# An antibody Fv against a YbaB/EbfC protein, mutant by mutant

The target is a YbaB/EbfC family nucleoid-associated protein from Glycomyces, possibly a single domain of it. The site spans two helical stretches and the loop that follows the later one.

Target sequence: MSDSSEAMQARTREIERMAAEARGEAVSEHGEVRVVAAAGGRIEELDLRMSAFELSGLELGELIVSTLRSAESQLDAQLTSAIQAAMGSLGAFTTEEEGR

Starting Fv: VH: EVQLVESGGGLVQPGRSLRLSCAASGFTFSKHAMHWARQVPGKGLEWVSGINSDGSVIEYADSVKGRFAMSRDNAKNSLYLEMNSLRTEDTALYYCAKQSPGGSLKDFLGIDVWGQGTTVTVSS VL: DIQMTQSPSSLSASVGDRVTITCRASQSIIFLLSWYQQKPGKAPKLLINSASYLQSGVPPWFSGSGSGTDFTLTISSLQPEDFATYYCQQYLAFPWTFGQGTKVEIK

The two are predicted to dock like this:
């Protein structure tokens, strides 16, 4: 029993490590904006190319927000995939169930 | 609108059997994991069992393992709980519960819709 | 099994109050925790999934936070419709387990 509990705790720590390393990345359609998102709502990188500064402030702001949302969506997919890969019978319950 | 309607509850003596049913509508039943949970009146919630979308994996709480059998019929959009060797501590309101659709952390694994419940009373 | 302990078991509060409910897991559940609201005679309603993700239709004065073993549900400004019992639930490992509940009552 204690061995089984220790094995679960080790697997959980592995998932926590994988979650800390997970990143979502997105680039805007024409490459103006690149965002890297990390867990906890952090923006790890925000890169603006010269072409970004040809946009109005409103256009650039909207592009940054949409690119961030895309990066966060990739982070979500990475985290759910990592949890699914690391989990035993729970993994059978984590399979994508819509649109398939 | 997602709807889960439980039935089959009632008063039974200890040691007897009872079969609960849950009719599902408003979503693609065959694509979602489903769960049973229960609640003693005035007390907290207890997870009872879960079944994945194609029925290939079924999990049970230790207190019911070996006595309860969960199943689903995807052609009839129905979920079942066969309860054997019933005990007085099995007395509760039994909920049918739908797992979230998946795909994102907002919708990951949580129970998003509960039925109204069906009452099971196990008494001499 | 992973035990979930909620605190407090009950509380009394007035409309407009900030209410904080905590949930502690006996071992790390990463962020695989849901919060439910239950009113008398009704089924539970999912408020928050994955510790902090508000469900559609849930008022913006609800929020969730935490990871690992310690989690918090916050009601920033309690409304009359928010008097209910709240449950946390872990779903990292079977058997899935609930906290014992926190009853929020009118002061």

Numbering runs sequentially along each chain, with no antibody scheme applied. Every structure and effect here is computed, and none has been checked at the bench. Each mutant is built on the working design, the best so far, and compared with it.

## Heavy-chain Gly50Phe / light-chain Ile30Lys

Gly50, in CDR-H2, grazes target Phe93, while Ile30, in CDR-L1, packs against target Thr12, Ile15 and Glu16. Predicted affinity falls sharply, and no reliable pose emerges. A ring may crowd Phe93, or lysine may be a poor substitute for a branched hydrophobe.

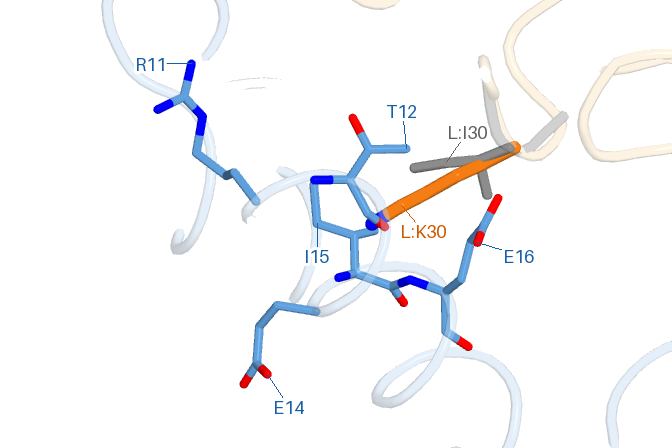
Light-chain Ile30Lys laid onto the earlier pose near target Thr12, Ile15 and Glu16, with the old side chain gray, the new one orange and the target blue. These views use one predicted model apiece and draw its polar contacts as dashes; the discussion ignores those that don't recur across predictions.

## Heavy-chain Gly103Trp / light-chain Trp96Leu

Gly103, in CDR-H3, has no steady contact, and Trp96, in CDR-L3, only brushes target Leu90. Predicted affinity is essentially unchanged, so the starting design stays. Trp103 reaches target Glu98 and Gly99, but heavy-chain Leu105 loses target Thr80, and gains and losses may cancel.

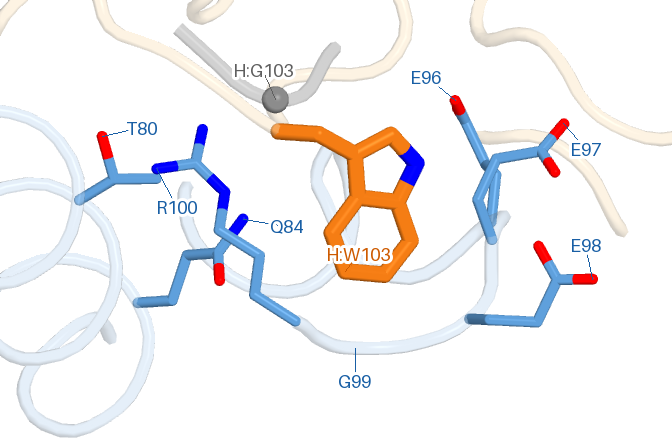
Heavy-chain Gly103Trp with target Thr80, Gln84 and Glu96 through Arg100.

## Heavy-chain Pro101Gln/Asp107Ser

Both lie in CDR-H3, where Pro101 grazes target Glu97 and Asp107 makes no lasting contact. The pair is predicted to stabilize the complex and becomes the working design. Gln101 hydrogen-bonds to target Thr95 and the Phe93 backbone, and the heavy-chain Gly103 backbone now bonds to target Thr80. Ser107 stays clear, though shedding a negative charge could also help near this acidic site.

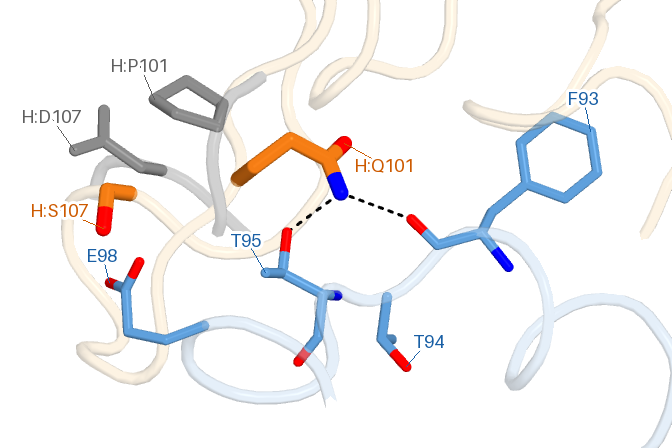
Heavy-chain Pro101Gln/Asp107Ser with target Phe93, Thr94, Thr95 and Glu98.

## Heavy-chain Ala33Tyr/Leu109Lys

Ala33, in CDR-H1, lies against target Phe93, and Leu109, in CDR-H3, against target Leu90, Phe93 and Thr94. This mutant is predicted to destabilize the complex severely, and its placement is uncertain. Either added bulk or a buried charge could spoil the pocket around Phe93.

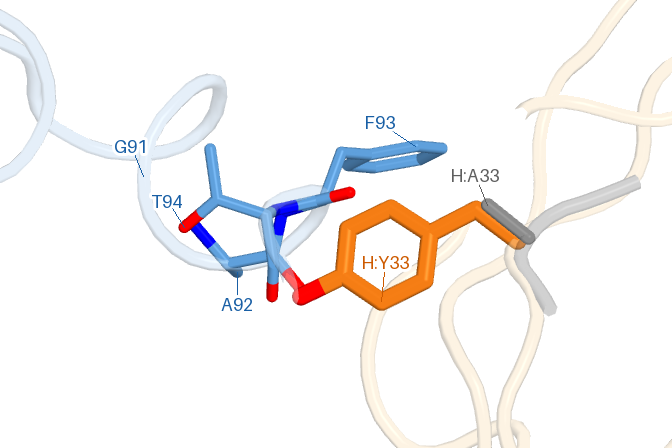
Heavy-chain Ala33Tyr laid onto the earlier pose beside target Gly91 through Thr94.

## Heavy-chain Lys31Glu / light-chain Phe94Met

Lys31, in CDR-H1, skims target Thr95 and Glu98, while Phe94, in CDR-L3, covers target Ser89, Leu90 and Phe93. Predicted affinity falls. Met94 keeps only Phe93, Glu31 has no steady partner, and heavy-chain Glu59 loses its hydrogen bond to target Ser89. Thinner packing and an acid near the target's glutamates are both plausible causes.

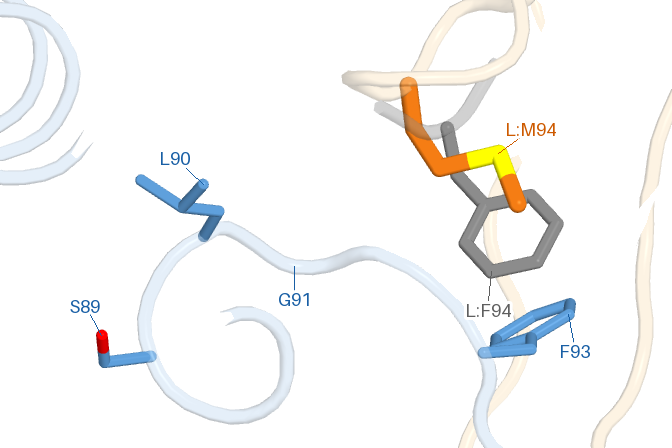
Light-chain Phe94Met with target Ser89, Leu90, Gly91 and Phe93.

## Heavy-chain Leu105Ser / light-chain Ser28Lys

Leu105, in CDR-H3, rests on target Asp76 and Thr80 and bonds to Asp76 through its backbone. Ser28, in CDR-L1, hydrogen-bonds to target Glu16. A steep fall in predicted affinity follows, with no dependable pose. Serine probably cannot replace leucine's packing, and lysine may be too long for the bond Ser28 makes.

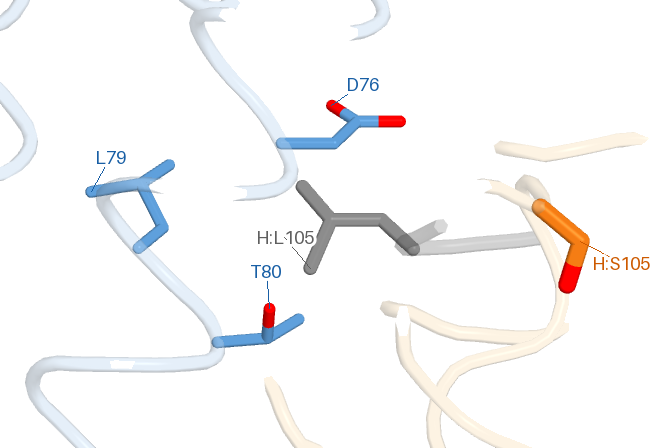
Heavy-chain Leu105Ser laid onto the earlier pose near target Asp76, Leu79 and Thr80.

## Heavy-chain Gly103Asp / light-chain Leu32Phe

The Gly103 backbone bonds to target Thr80, and Leu32, in CDR-L1, contacts target Ile83. The combination is predicted to destabilize the complex. The pose is too uncertain to read, but aspartate may be repelled by target Glu97, or phenylalanine may crowd Ile83.

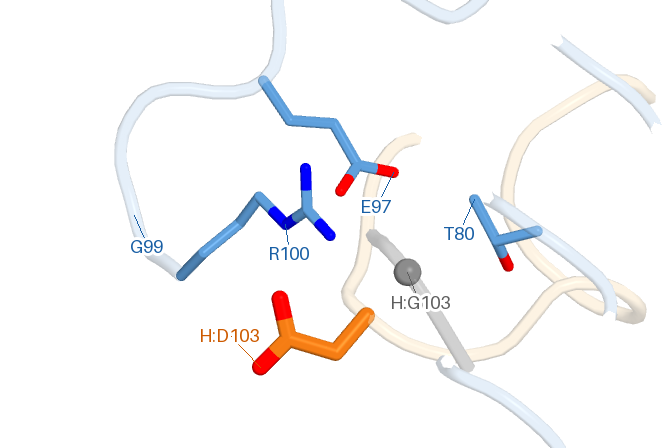
Heavy-chain Gly103Asp with target Thr80, Glu97, Gly99 and Arg100.

## Heavy-chain Gly103Trp / light-chain Trp96Leu, with Gln101 and Ser107 present

Here Gly103 starts with its backbone bond to target Thr80, and Trp96 still brushes target Leu90. Predicted affinity rises, and both mutations are carried forward.

Trp103 keeps that bond, spreads over target Thr80, Ser81, Gln84, Thr94, Thr95 and Glu97, and hydrogen-bonds to Glu97. Leu96 remains marginal. The same pair was neutral earlier, so the intervening CDR-H3 mutations probably let the indole settle between the target's helix and loop.

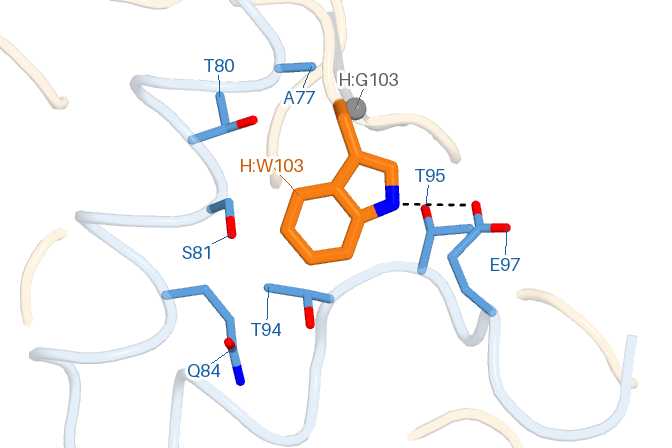
Heavy-chain Gly103Trp with target Thr80, Ser81, Gln84, Thr94, Thr95 and Glu97.

## Heavy-chain Phe108Asn / light-chain Phe94Met

Phe108, in CDR-H3, lies on target Thr80, Ile83 and Thr94, and Phe94 on target Ser89, Leu90 and Phe93. Together the mutations are predicted to destabilize the complex greatly, leaving no trustworthy pose. Removing both rings probably strips away too much nonpolar contact.

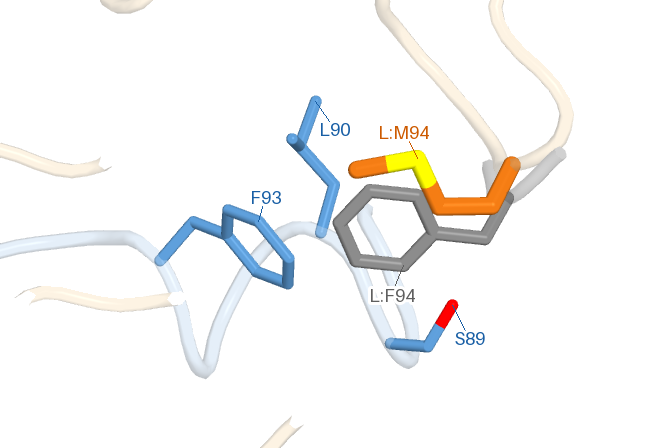
Light-chain Phe94Met with target Ser89, Leu90 and Phe93.

## Light-chain Ile30Ser/Ala93Gly

Ile30 sits against target Thr12, Ile15 and Glu16, while Ala93, in CDR-L3, just reaches target Leu90. Predicted affinity plunges, and the Fv cannot be placed reliably. The earlier lysine mutant also suggests that position 30 needs a hydrophobe, although glycine could loosen CDR-L3 as well.

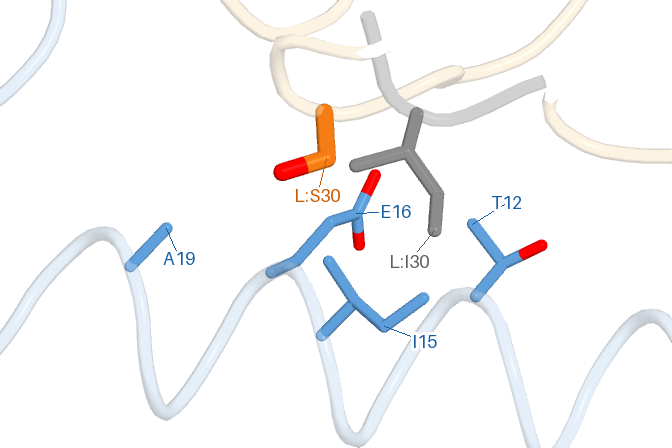
Light-chain Ile30Ser with target Thr12, Ile15, Glu16 and Ala19.

## Heavy-chain Gly50Trp/Trp103Gln

Gly50 lightly contacts target Phe93, and Trp103 bridges the target's helix at Thr80 and loop at Thr94. The predicted destabilization is large, with no convincing pose. Both aromatics tried at position 50 accompany steep losses, suggesting little room there, but glutamine also gives up the indole's broad surface.

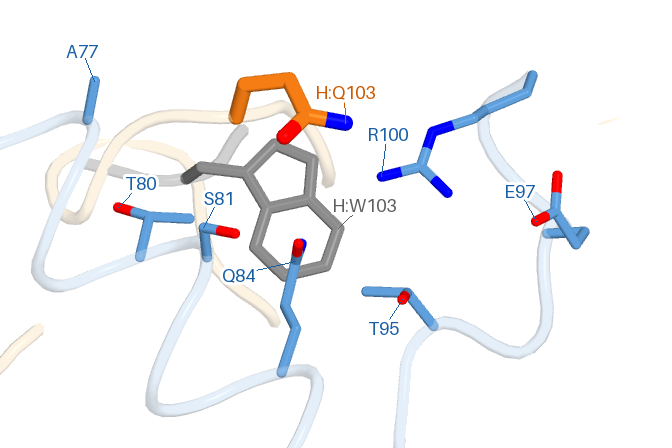
Heavy-chain Trp103Gln with target Thr80, Ser81, Gln84, Thr95 and Glu97.

## Heavy-chain Gln101Phe/Trp103Gly

Gln101 now rests on target Thr95, alongside the bridging Trp103. With both replaced, predicted affinity falls. Phe101 contacts target Thr95 and Glu96, while Gly103 retains only the backbone bond to target Thr80. The new ring apparently cannot make up for the lost one.

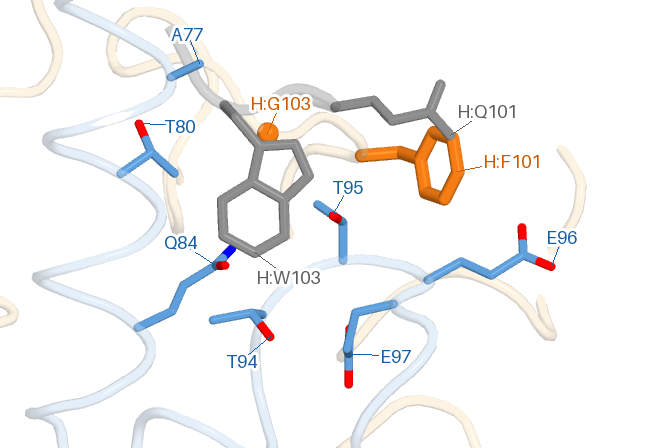
Heavy-chain Gln101Phe/Trp103Gly with target Thr80, Gln84 and Thr94 through Glu97.

## Heavy-chain Gln101Pro/Trp103Gly

Gln101, on target Thr95, and Trp103, across the target's helix and loop, return to their starting identities. The reversion is predicted to destabilize the complex. Pro101 meets target Glu97, Gly103 hardly reaches the helix, and heavy-chain Gly102 loses its backbone bond to target Thr95. Since light-chain Leu96 is still present, these two heavy-chain positions appear to contribute in their own right.

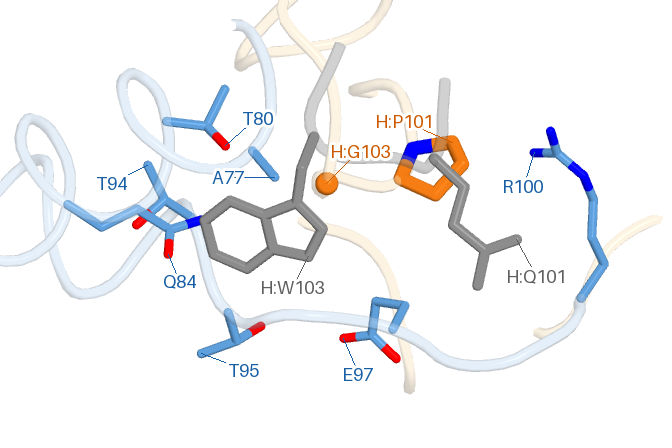
Heavy-chain Gln101Pro/Trp103Gly with target Thr80, Gln84, Thr94, Thr95 and Glu97.

## Heavy-chain Gly102Phe / light-chain Phe94Trp

Gly102, in CDR-H3, bonds to target Thr95 through its backbone, and Phe94 covers target Ser89, Leu90 and Phe93. Predicted affinity falls a long way.

Phe102 packs against target Gln84 and Thr94, and Trp94 hydrogen-bonds to Ser89 while keeping Leu90 and Phe93. However, the heavy chain loses bonds from Gly102 to target Thr95, Trp103 to target Thr80 and Asn52 to the target Ala92 backbone. The extra bulk may push neighbours out of register.

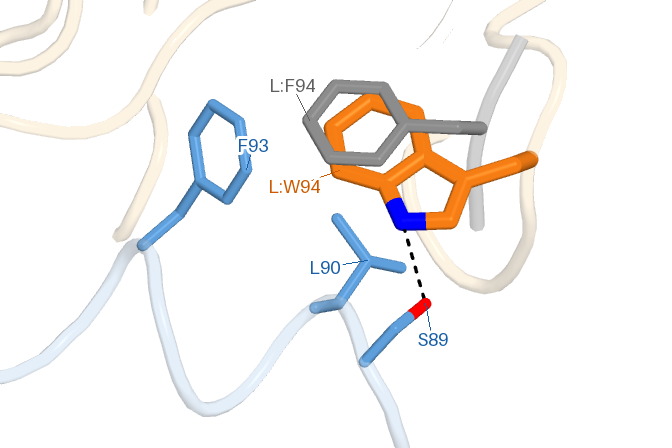
Light-chain Phe94Trp with target Ser89, Leu90 and Phe93.

## Heavy-chain Leu109His / light-chain Tyr91Leu

Leu109 contacts target Met87, Phe93 and Thr94, while Tyr91, in CDR-L3, skims target Met87 and Leu90. This mutant is predicted to stabilize the complex and takes over as the working design.

His109 keeps leucine's partners, adds Leu90 and hydrogen-bonds to Thr94. Heavy-chain Gln101 gains a bond to the target Glu96 backbone, though Trp103 loses its bond to target Glu97. Unlike lysine, a compact, probably neutral ring may suit this partly polar pocket. Leu91 stays peripheral, but its share cannot be separated.

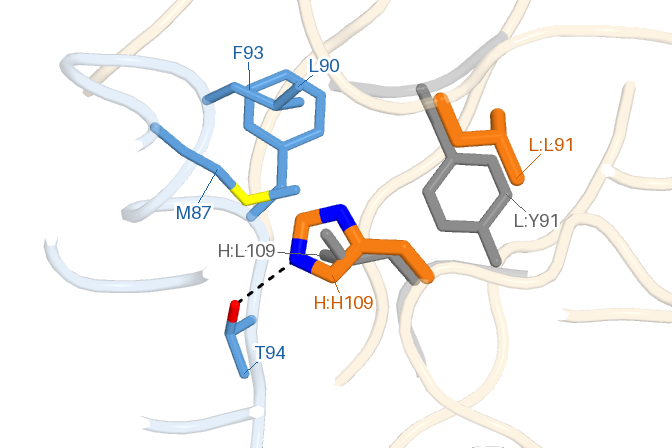
Heavy-chain Leu109His / light-chain Tyr91Leu with target Met87, Leu90, Phe93 and Thr94.

## Heavy-chain Leu105His / light-chain Ser28His

Leu105 lies on target Asp76 and Thr80, and Ser28 bonds to target Glu16. The result is a large fall in predicted affinity.

His105 hydrogen-bonds to target Asp76 and Thr80, and His28 to target Gln9 and Glu16. Meanwhile heavy-chain Lys31 and Gly102 lose their bonds to target Thr95, and Asn52 its bond to target Ala92. The new contacts do not explain the fall, which may reflect a poorer hold on the loop.

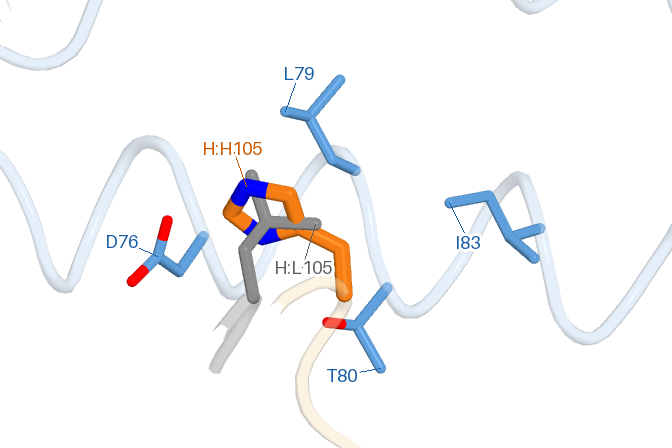
Heavy-chain Leu105His with target Asp76, Leu79, Thr80 and Ile83.

## The resulting design

The best design carries heavy-chain Pro101Gln/Gly103Trp/Asp107Ser/Leu109His and light-chain Tyr91Leu/Trp96Leu. Its predicted affinity is far above that of the start, with moderate confidence in the modelled interface.

Final Fv: VH: EVQLVESGGGLVQPGRSLRLSCAASGFTFSKHAMHWARQVPGKGLEWVSGINSDGSVIEYADSVKGRFAMSRDNAKNSLYLEMNSLRTEDTALYYCAKQSQGWSLKSFHGIDVWGQGTTVTVSS VL: DIQMTQSPSSLSASVGDRVTITCRASQSIIFLLSWYQQKPGKAPKLLINSASYLQSGVPPWFSGSGSGTDFTLTISSLQPEDFATYYCQQLLAFPLTFGQGTKVEIK

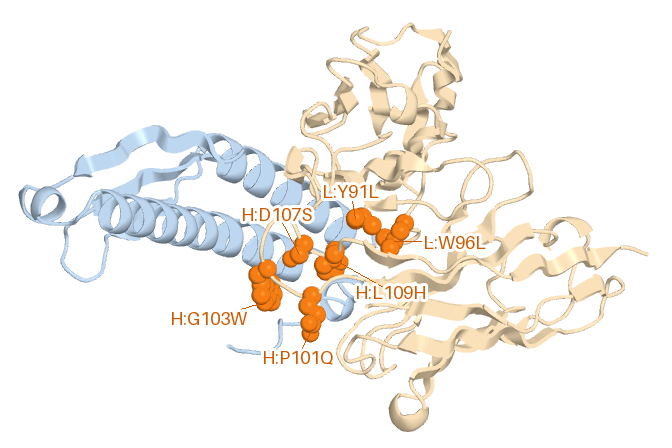
The whole final complex, with the target pale blue, the Fv pale orange and side chains that differ from the start as orange spheres.

## What this target wants

The predictions favor a close enclosure of target Phe93, with small heavy-chain residues at 33 and 50, histidine at heavy-chain 109 and phenylalanine at light-chain 94. They favor nonpolar cover on the helices: heavy-chain Leu105 and Phe108 around target Thr80, light-chain Phe31 and Leu32 on target Ile83, and light-chain Ile30 on target Ile15, with Ser28 nearby bonding to target Glu16.

Along the target's loop, they favor heavy-chain Gln101 and Gly102 for backbone hydrogen bonds, with Trp103 bridging to the helix once the rest of CDR-H3 suits it. They disfavor bulk or charge around Phe93, acids facing the loop's glutamates, small polar replacements for the packing residues, and new contacts that cost existing backbone bonds. Because the mutations came in pairs, each single-residue preference remains an inference.